# Reshaping a helical minibinder against a flavin reductase

The starting design was a 64-residue, three-helix minibinder that sat against a flavin reductase from a Chloroflexota bacterium, mainly through its first helix, the following loop and its third helix.

Target sequence: MASSDGGRPGVDGTLFRTVMRRWASGVTVATVRDGDDVRGITLSSFSSVSLDPPLVLISVDKRAVCHGMIGRSGHFCVHILAEGQTLISDRFAGRRPGEHAEFADCSTGTTPSGAPIIDRCLGYFDCRVTAAVDGGDHTIFVGLVEAGEATDDVAPLVFYAGSYRKIETTA

Starting binder: GDEEVQEILNMFHDDVMLNNSPEMLEKAALEYQEQIKAVDPNSPKAKKALEWLAKVAEWQRKRQ

Structure prediction before any mutation:
């Protein structure tokens, strides 16, 4: 049923969420350092943008702690998670209450800007923010990819219809 | 039963993937607790889910 909300633009939230549930995605964690503070945030809102120059985007809730940190610092490191990394995904999605040492058990290195690099991901891009675009209740950060690594022979973590999924492989 | 509770939890996970902030996680955790209570508050899966969502809500509230 089409929603009628008295002049509010676009579809209602129920329809939006229903359709979005049909979209399967990888899972990422973006990390950032701002001064002495380091944080990470789980996002499915990652995309390539351009090959030349090499650009990606992430879309970050304006109320997330990482949002202000990325805006002020001008950088982020985005990691594509591997299928075995569901606990890391839950941690940086805020679904594991009481976990305090957020990086000590999952990161042994940092980017030149000091952002934690999460170990054993499929890959990561170390990015400098080149644009911050208003996306309603989110900001779309466009990042110039300055460095990165990829890992062979590991299946991706997939998110679909509210749960983590595995892709079928034929080793 | 347990299938209804799992579907509500899946809807919670979809919502918080879209809106990943302390304020939105608290709000969603409270809302989905009410949905579980309305469907089946007493099954073992529902009791575990309600306990977990309450902890998420309290933890996210403290982070604000």
């Amino acid at each position: 049923m089409a929603s009628s909300d008295g002049g509010r633009p676009g579809v209602d939230g129920t329809l939006f969420r229903t359709v979005m549930r049909r979209w399967a995605s990888g899972v990422t964690v973006a990390t950032v350092r701002d001064g002495d503070d380091v944080r990470g945030i789980t996002l499915s809102s990652f995309s390539s943008v351009s090959l030349d120059p090499p650009l990606v985007l992430i879309s970050v809730d304006k109320r997330a702690v990482c949002h202000g940190m990325i805006g002020r610092s001008g950088h982020f490191c985005v990691h594509i998670l591997a299928e075995g990394q569901t606990l890391i995904s839950d941690r940086f999605a805020g679904r594991r209450p009481g976990e305090h040492a957020e990086f000590a058990d999952c990161s042994t290195g940092t980017t030149p800007s000091g952002a934690p690099i999460i170990d054993r991901c499929l890959g990561y891009f170390d990015c400098r923010v080149t644009a911050a675009v208003d996306g309603g209740d989110h900001t779309i950060f466009v990042g110039l990819v300055e460095a990165g690594e990829a890992t062979d022979d590991v299946a991706p973590l997939v998110f679909y219809a509210g749960s983590y999924r595995k892709i079928e492989t034929t080793a | 039963g347990d299938e209804e509770v799992q579907e509500i939890l899946n809807m919670f996970h979809d919502d918080v993937m879209l809106n990943n902030s302390p304020e939105m996680l608290e709000k969603a955790a409270l809302e989905y607790q009410e949905q579980i209570k309305a469907v089946d508050p007493n099954s073992p899966k529902a009791k575990k889910a309600l306990e977990w969502l309450a902890k998420v809500a309290e933890w996210q509230r403290k982070r604000q």

On the binder's first helix, Asp14 and Asp15 formed salt bridges with target Arg21 and Arg17, while Met17 lay against target Thr42, Ser44 and Phe159. In the binder's loop, Asn20 and Ser21 hydrogen-bonded to the target's Thr42 backbone and Asp61. The third helix covered the target loop from Gly94 to Pro97. All structures and effects on binding described here came from computation, not experiment.

## Design 1: W52Y and W59F

In the third helix, Trp52 hydrogen-bonded to the backbone of target Arg95, and Trp59 covered target Gly94, Arg96 and Pro97. Swapping in smaller aromatics was predicted to improve binding. Tyr52 kept the hydrogen bond, while Phe59 met target Pro97, Gly98 and His100, perhaps fitting that loop more closely. Both swaps were carried forward as the running best.

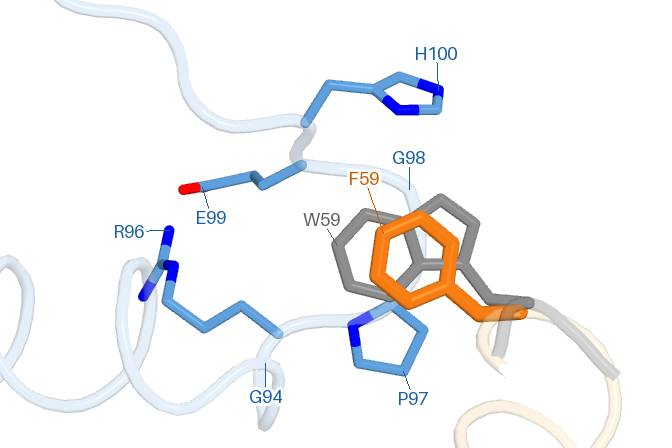
W59F beside target Pro97, Gly98 and His100, with the old side chain gray, the new one orange and target residues blue. Here and below, any dashes link polar atoms that lie close in one sampled model; only those that persist from model to model count as bonds in the text.

## Design 2: S21K and V56F

Loop residue Ser21 bonded to target Asp61, and third-helix Val56 rested on target Pro97. Predicted affinity was far lower than for the running best. The binder could not be placed reliably, so crowding by the larger side chains is only a guess.

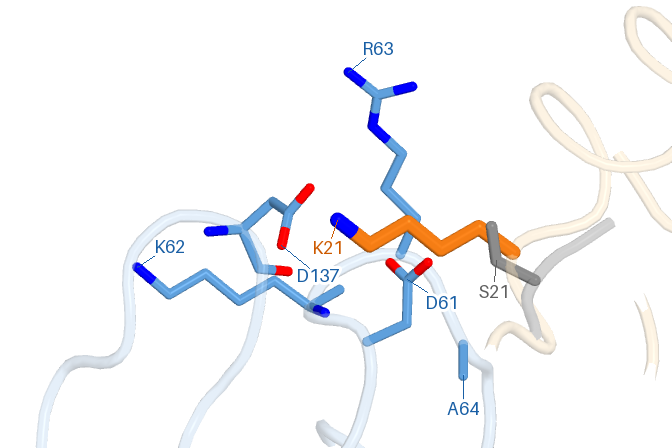
S21K laid onto the earlier pose, near target Asp61, Arg63 and Ala64.

## Design 3: K55T and V56W

Neighbours Lys55 and Val56 both touched target Pro97. This design came out far behind in the prediction. No dependable complex emerged; tryptophan may have been too bulky, and threonine is a poorer helix former than lysine.

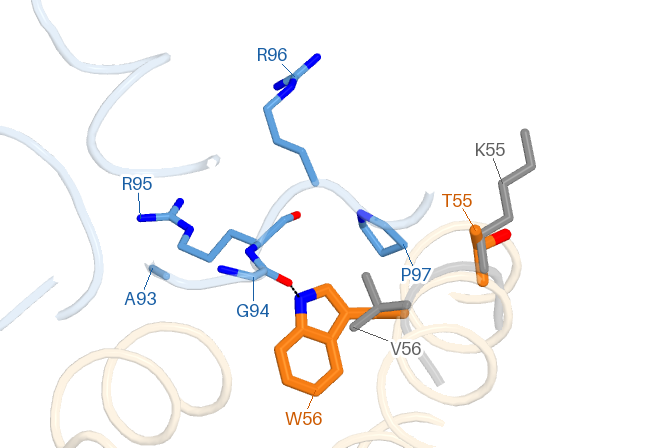
V56W and K55T by the target loop from Ala93 to Pro97.

## Design 4: D15G and L18T

In the first helix, Asp15 paired with target Arg17, while Leu18 touched target Met20 and bonded through its backbone to target His138. The swaps were predicted to be strongly deleterious. The pose was uncertain, but removing a salt bridge and shrinking a hydrophobic side chain were plausible costs.

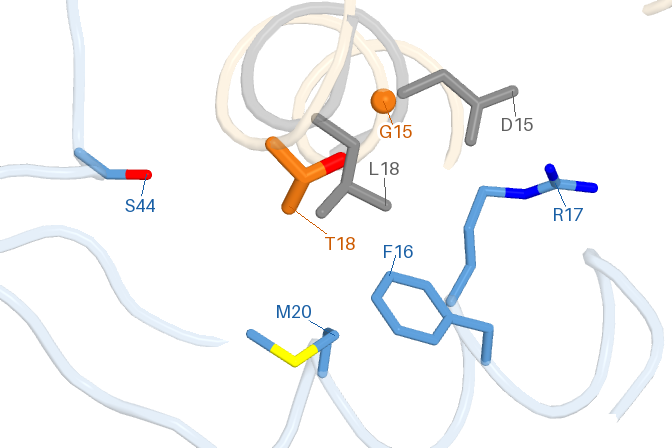
L18T and D15G near target Phe16, Arg17 and Met20.

## Design 5: V56L and F59P

Val56 and Phe59 shared target Pro97, with the ring also reaching Gly98 and His100. Replacing them was expected to reduce affinity. Leu56 touched target Arg95 and Pro97, but Pro59 made no lasting contact. Losing the ring and putting proline in a helix probably outweighed any gain.

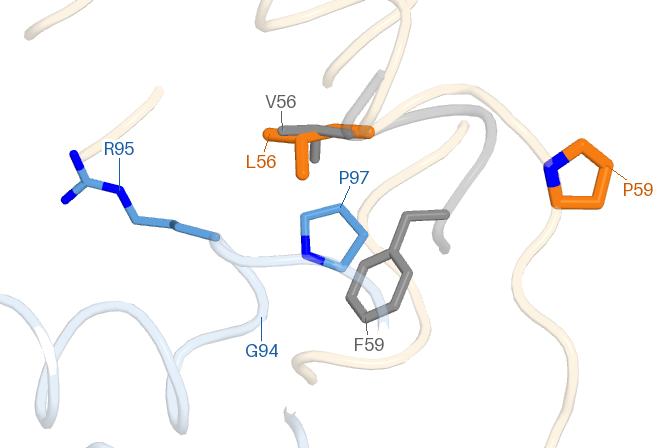
F59P and V56L near target Gly94, Arg95 and Pro97, with the old binder laid onto the new pose.

## Design 6: N20A and V56D

Asn20 bonded to the target backbone at Thr42 and Phe92, and Val56 lay on target Pro97. Predicted affinity fell sharply, leaving no trustworthy pose. Alanine cannot make those side-chain bonds, and aspartate poorly suits a proline surface, so either could have been responsible.

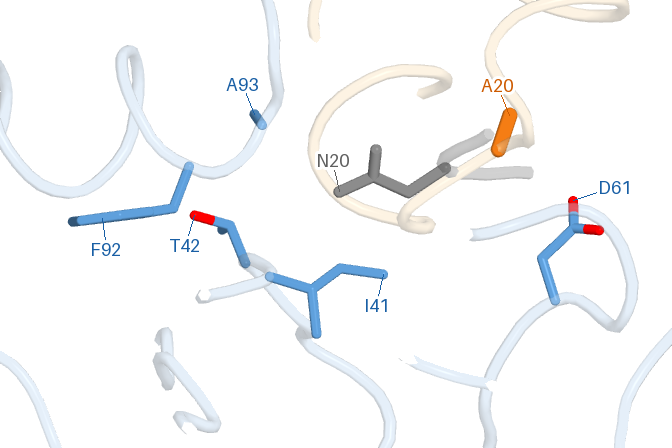
N20A laid onto the earlier pose, among target Ile41, Thr42, Phe92 and Ala93.

## Design 7: F12M and L25E

First-helix Phe12 only grazed target Arg95, while second-helix Leu25 sat against target Gly94. The pair was predicted to impair binding severely. No clear arrangement resulted; these hydrophobic residues may also have supported the binder's own fold.

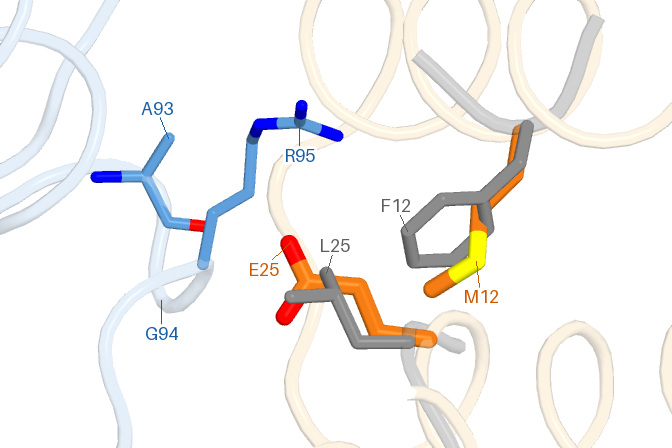
L25E and F12M beside target Ala93, Gly94 and Arg95.

## Design 8: N20R and S21W

Asn20 and Ser21 tied the binder's loop to target Thr42, Phe92 and Asp61. Enlarging both put the design far behind in the prediction. Its placement was unresolved, possibly because this site had little room for bulky side chains.

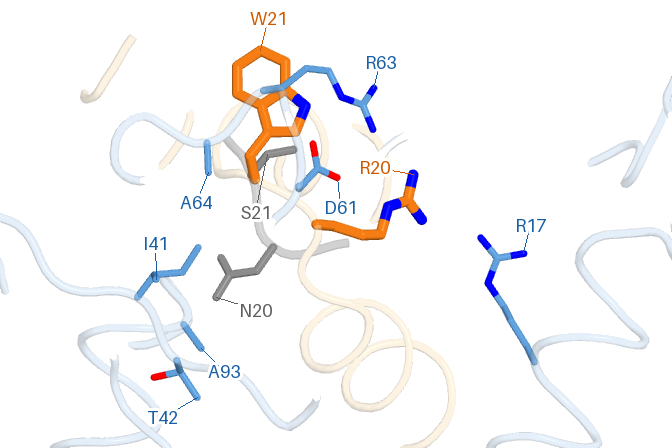
N20R and S21W near target Ile41, Thr42, Asp61 and Arg63.

## Design 9: N10M and K55F

Asn10, in the first helix, touched target Gly162, and Lys55 touched target Pro97. These hydrophobic swaps were expected to reduce affinity greatly. Both contacts survived, but binder Asn19 and Ser21 lost their bonds to target Asp137 and Asp61, and binder Arg63 approached the like-charged target Arg39. The damage may thus have been indirect.

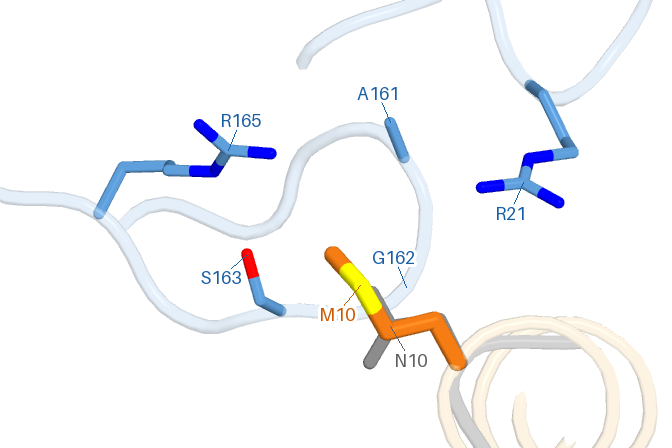
N10M near target Ala161, Gly162 and Ser163.

## Design 10: H13V and Y52R

First-helix His13 bonded to target Arg95 and the Gly162 backbone, while Tyr52 held the backbone of that same arginine. The design came out behind in the prediction. Val13 retained the packing without the hydrogen bonds, and Arg52 brought positive charge near target Arg95; both changes probably hurt.

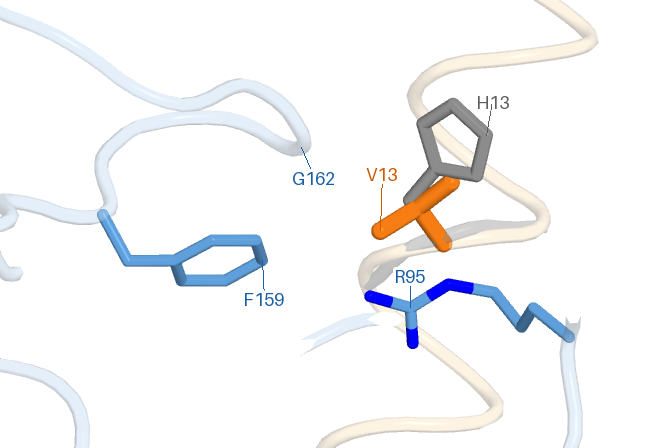
H13V among target Arg95, Phe159 and Gly162.

## Design 11: L18W and N20Q

Leu18 contacted target Met20 and His138, and Asn20 bridged target Thr42 and Phe92. Predicted affinity was lower with the larger residues. Trp18 reached target Phe16 but lost the backbone bond to His138, while Gln20 gained target Asp61 and released Phe92 and Ala93. The new contacts apparently did not repay those losses.

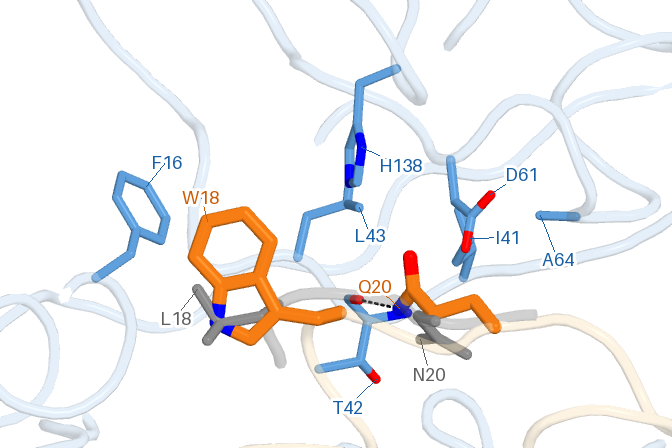
N20Q and L18W with target Phe16, Thr42, Asp61 and His138.

## Design 12: D15N and L18D

Asp15 supplied the salt bridge to target Arg17, and Leu18 leaned on target Met20. These swaps were predicted to be deleterious. Asp18 found hydrogen bonds to target Ser44 and Ser45, but the salt bridge and the methionine contact disappeared. Stripping water from the new carboxylate may have added a cost.

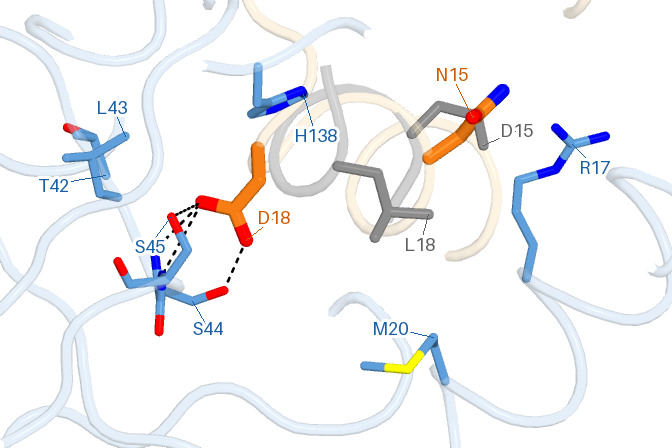
L18D and D15N near target Arg17, Met20, Ser44 and Ser45.

## Design 13: Y32M and Y52E

Second-helix Tyr32 had no persistent target contact, whereas Tyr52 engaged target Arg95. Predicted binding was much weaker without them. Despite its complementary charge, Glu52 did not hold that arginine, and the binder's loop lost hydrogen bonds. Position 52 seemed to prefer a ring, although Met32, still off the interface, could have disturbed the fold.

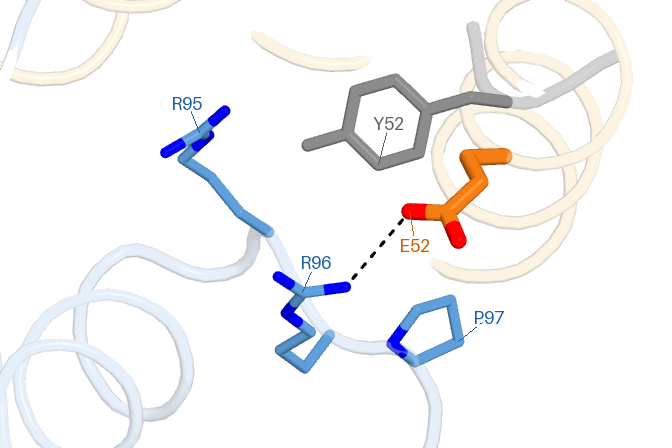
Y52E beside target Arg95, Arg96 and Pro97.

## Design 14: E23L and Q60L

Second-helix Glu23 formed a salt bridge with target Arg63, and third-helix Gln60 bonded to the target's Gly94 backbone. Leucines here were predicted to impair binding greatly. The model gave no credible pose, but a leucine side chain could supply neither polar interaction.

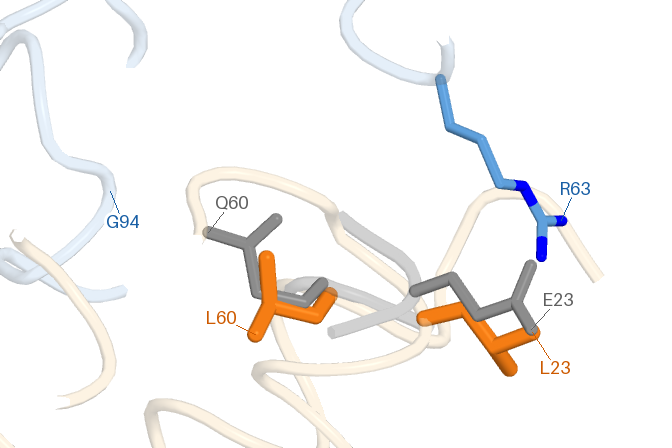
E23L and Q60L with target Arg63 and Gly94.

## Design 15: N19S and M24H

Loop residue Asn19 bonded to target Asp137, while second-helix Met24 brushed target Asp61 and Arg63. The swaps were expected to enhance affinity. Ser19 bonded to target Asp61 instead, His24 remained peripheral, and the first helix gained contacts with target Ala161, Ser44 and Arg17. The binder may have seated better, though neither swap was tested alone. Both joined the running best.

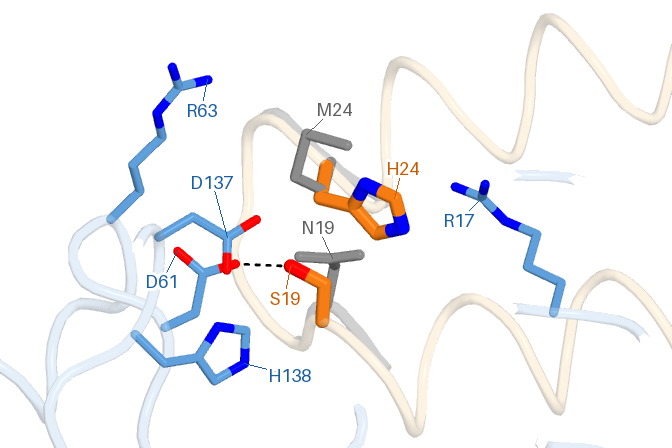
N19S and M24H near target Arg17, Asp61 and Asp137.

## Design 16: E23A and R63Q

Glu23 paired with target Arg63, while the binder's own Arg63, in the third helix, lay against target His100. The change was predicted to be neutral, and the running best stood. Ala23 still touched the target arginine and Gln63 skimmed the histidine, suggesting that this salt bridge was dispensable.

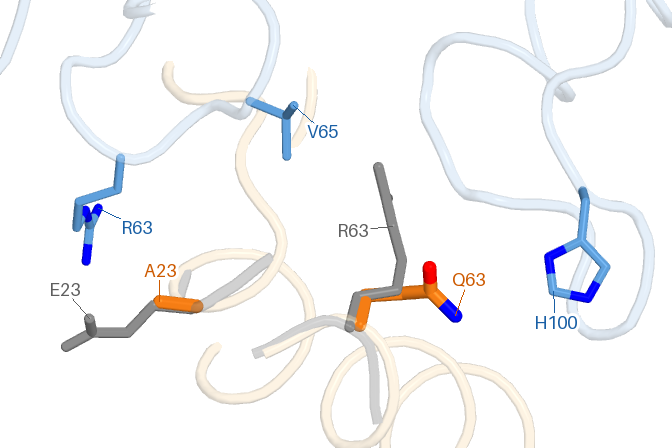
E23A and R63Q with target Arg63, Val65 and His100.

## Design 17: V16A and N20Q

First-helix Val16 nestled against target Ala93 and Arg95, and Asn20 bonded to target Thr42 and Phe92. This design fell behind in the prediction. Ala16 scarcely reached the arginine, and Gln20 kept its packing without the backbone bonds. As in design 11, glutamine seemed unable to reproduce asparagine's geometry.

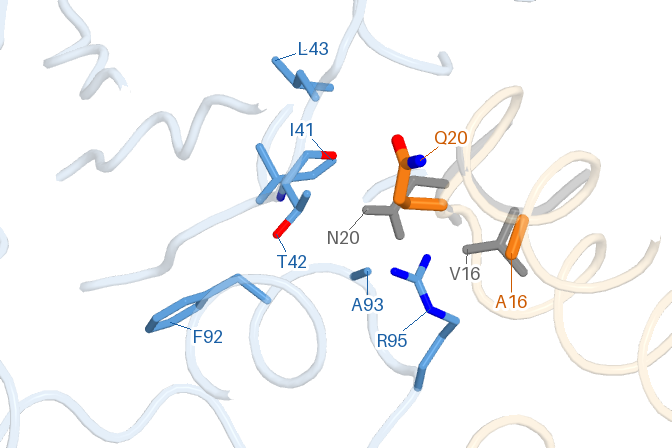
N20Q and V16A near target Thr42, Phe92, Ala93 and Arg95.

## Design 18: H13N and K55E

His13 engaged target Arg95, Phe159 and Gly162, while Lys55 touched target Pro97. Predicted affinity was essentially unchanged, and neither swap was kept. Asn13 lost the arginine but preserved the bond to target Gly162, and Glu55 still met the proline, perhaps retaining what mattered most.

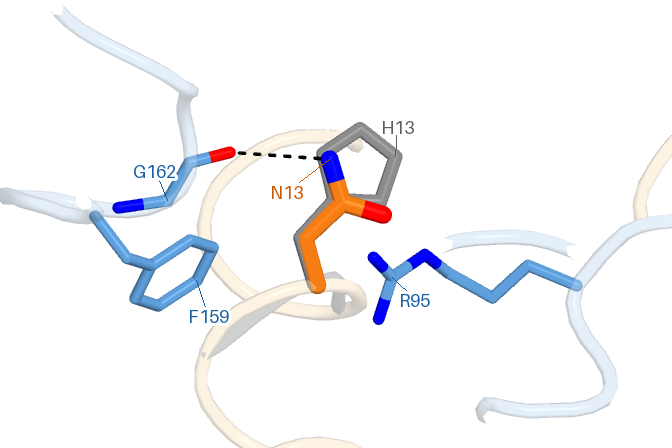
H13N beside target Arg95, Phe159 and Gly162.

## Design 19: H13N and V16Y

His13 bonded to target Arg95 and Gly162, and Val16 touched target Ala93 and Arg95. This combination was predicted to be strongly deleterious. Asn13 kept those bonds and Tyr16 the same neighbours, but binder Ser21 left target Asp61. Since H13N was tolerated in design 18, tyrosine's bulk was the likelier cause.

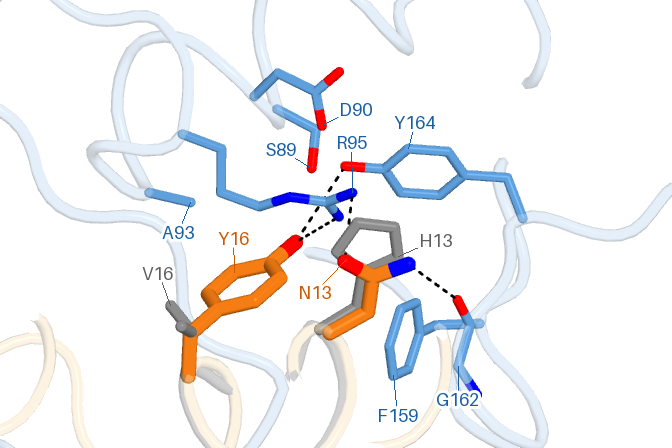
H13N and V16Y among target Ala93, Arg95, Phe159 and Gly162.

## The final design: W52Y, W59F, N19S and M24H

Design 15 was the overall best, far ahead of the start in the prediction and with a confidently modelled interface.

Final binder: GDEEVQEILNMFHDDVMLSNSPEHLEKAALEYQEQIKAVDPNSPKAKKALEYLAKVAEFQRKRQ

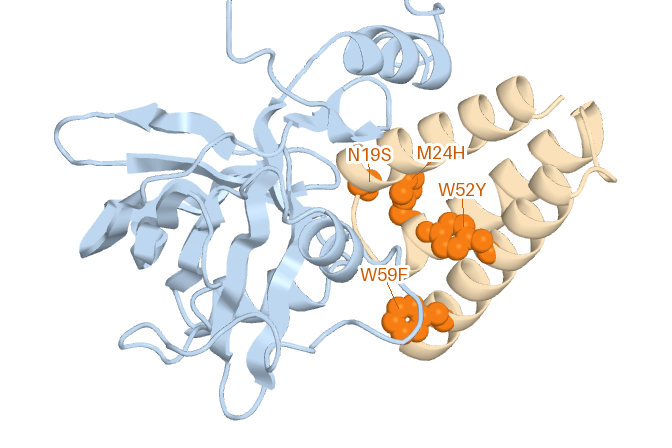
The final complex, with the target pale blue, the binder pale orange and side chains changed from the start as orange spheres.

## What this target wants

Because swaps came in pairs, preferences at single positions remain inferences. The predictions favored small polar residues in the binder's loop: Ser19 and Ser21 for target Asp61, and Asn20 for the target backbone at Thr42 and Phe92.

On the first helix, they favored a hydrogen-bonding residue at 13 for target Gly162, an acid at 15 for target Arg17, and moderate hydrophobic side chains at 16 and 18. Binder Asp14 and Met17 also contacted the target but were never varied. Against the target's Gly94 to His100 loop, the favored binder residues were Leu25, Tyr52, a compact Val56, Phe59 and a hydrogen-bonding Gln60. Charge seemed less important at binder positions 23, 55 and 63.

The predictions argued against bulk at binder positions 16, 20, 21 and 56, charge at 18, 25, 52 and 56, and glycine or proline in the contacting helices.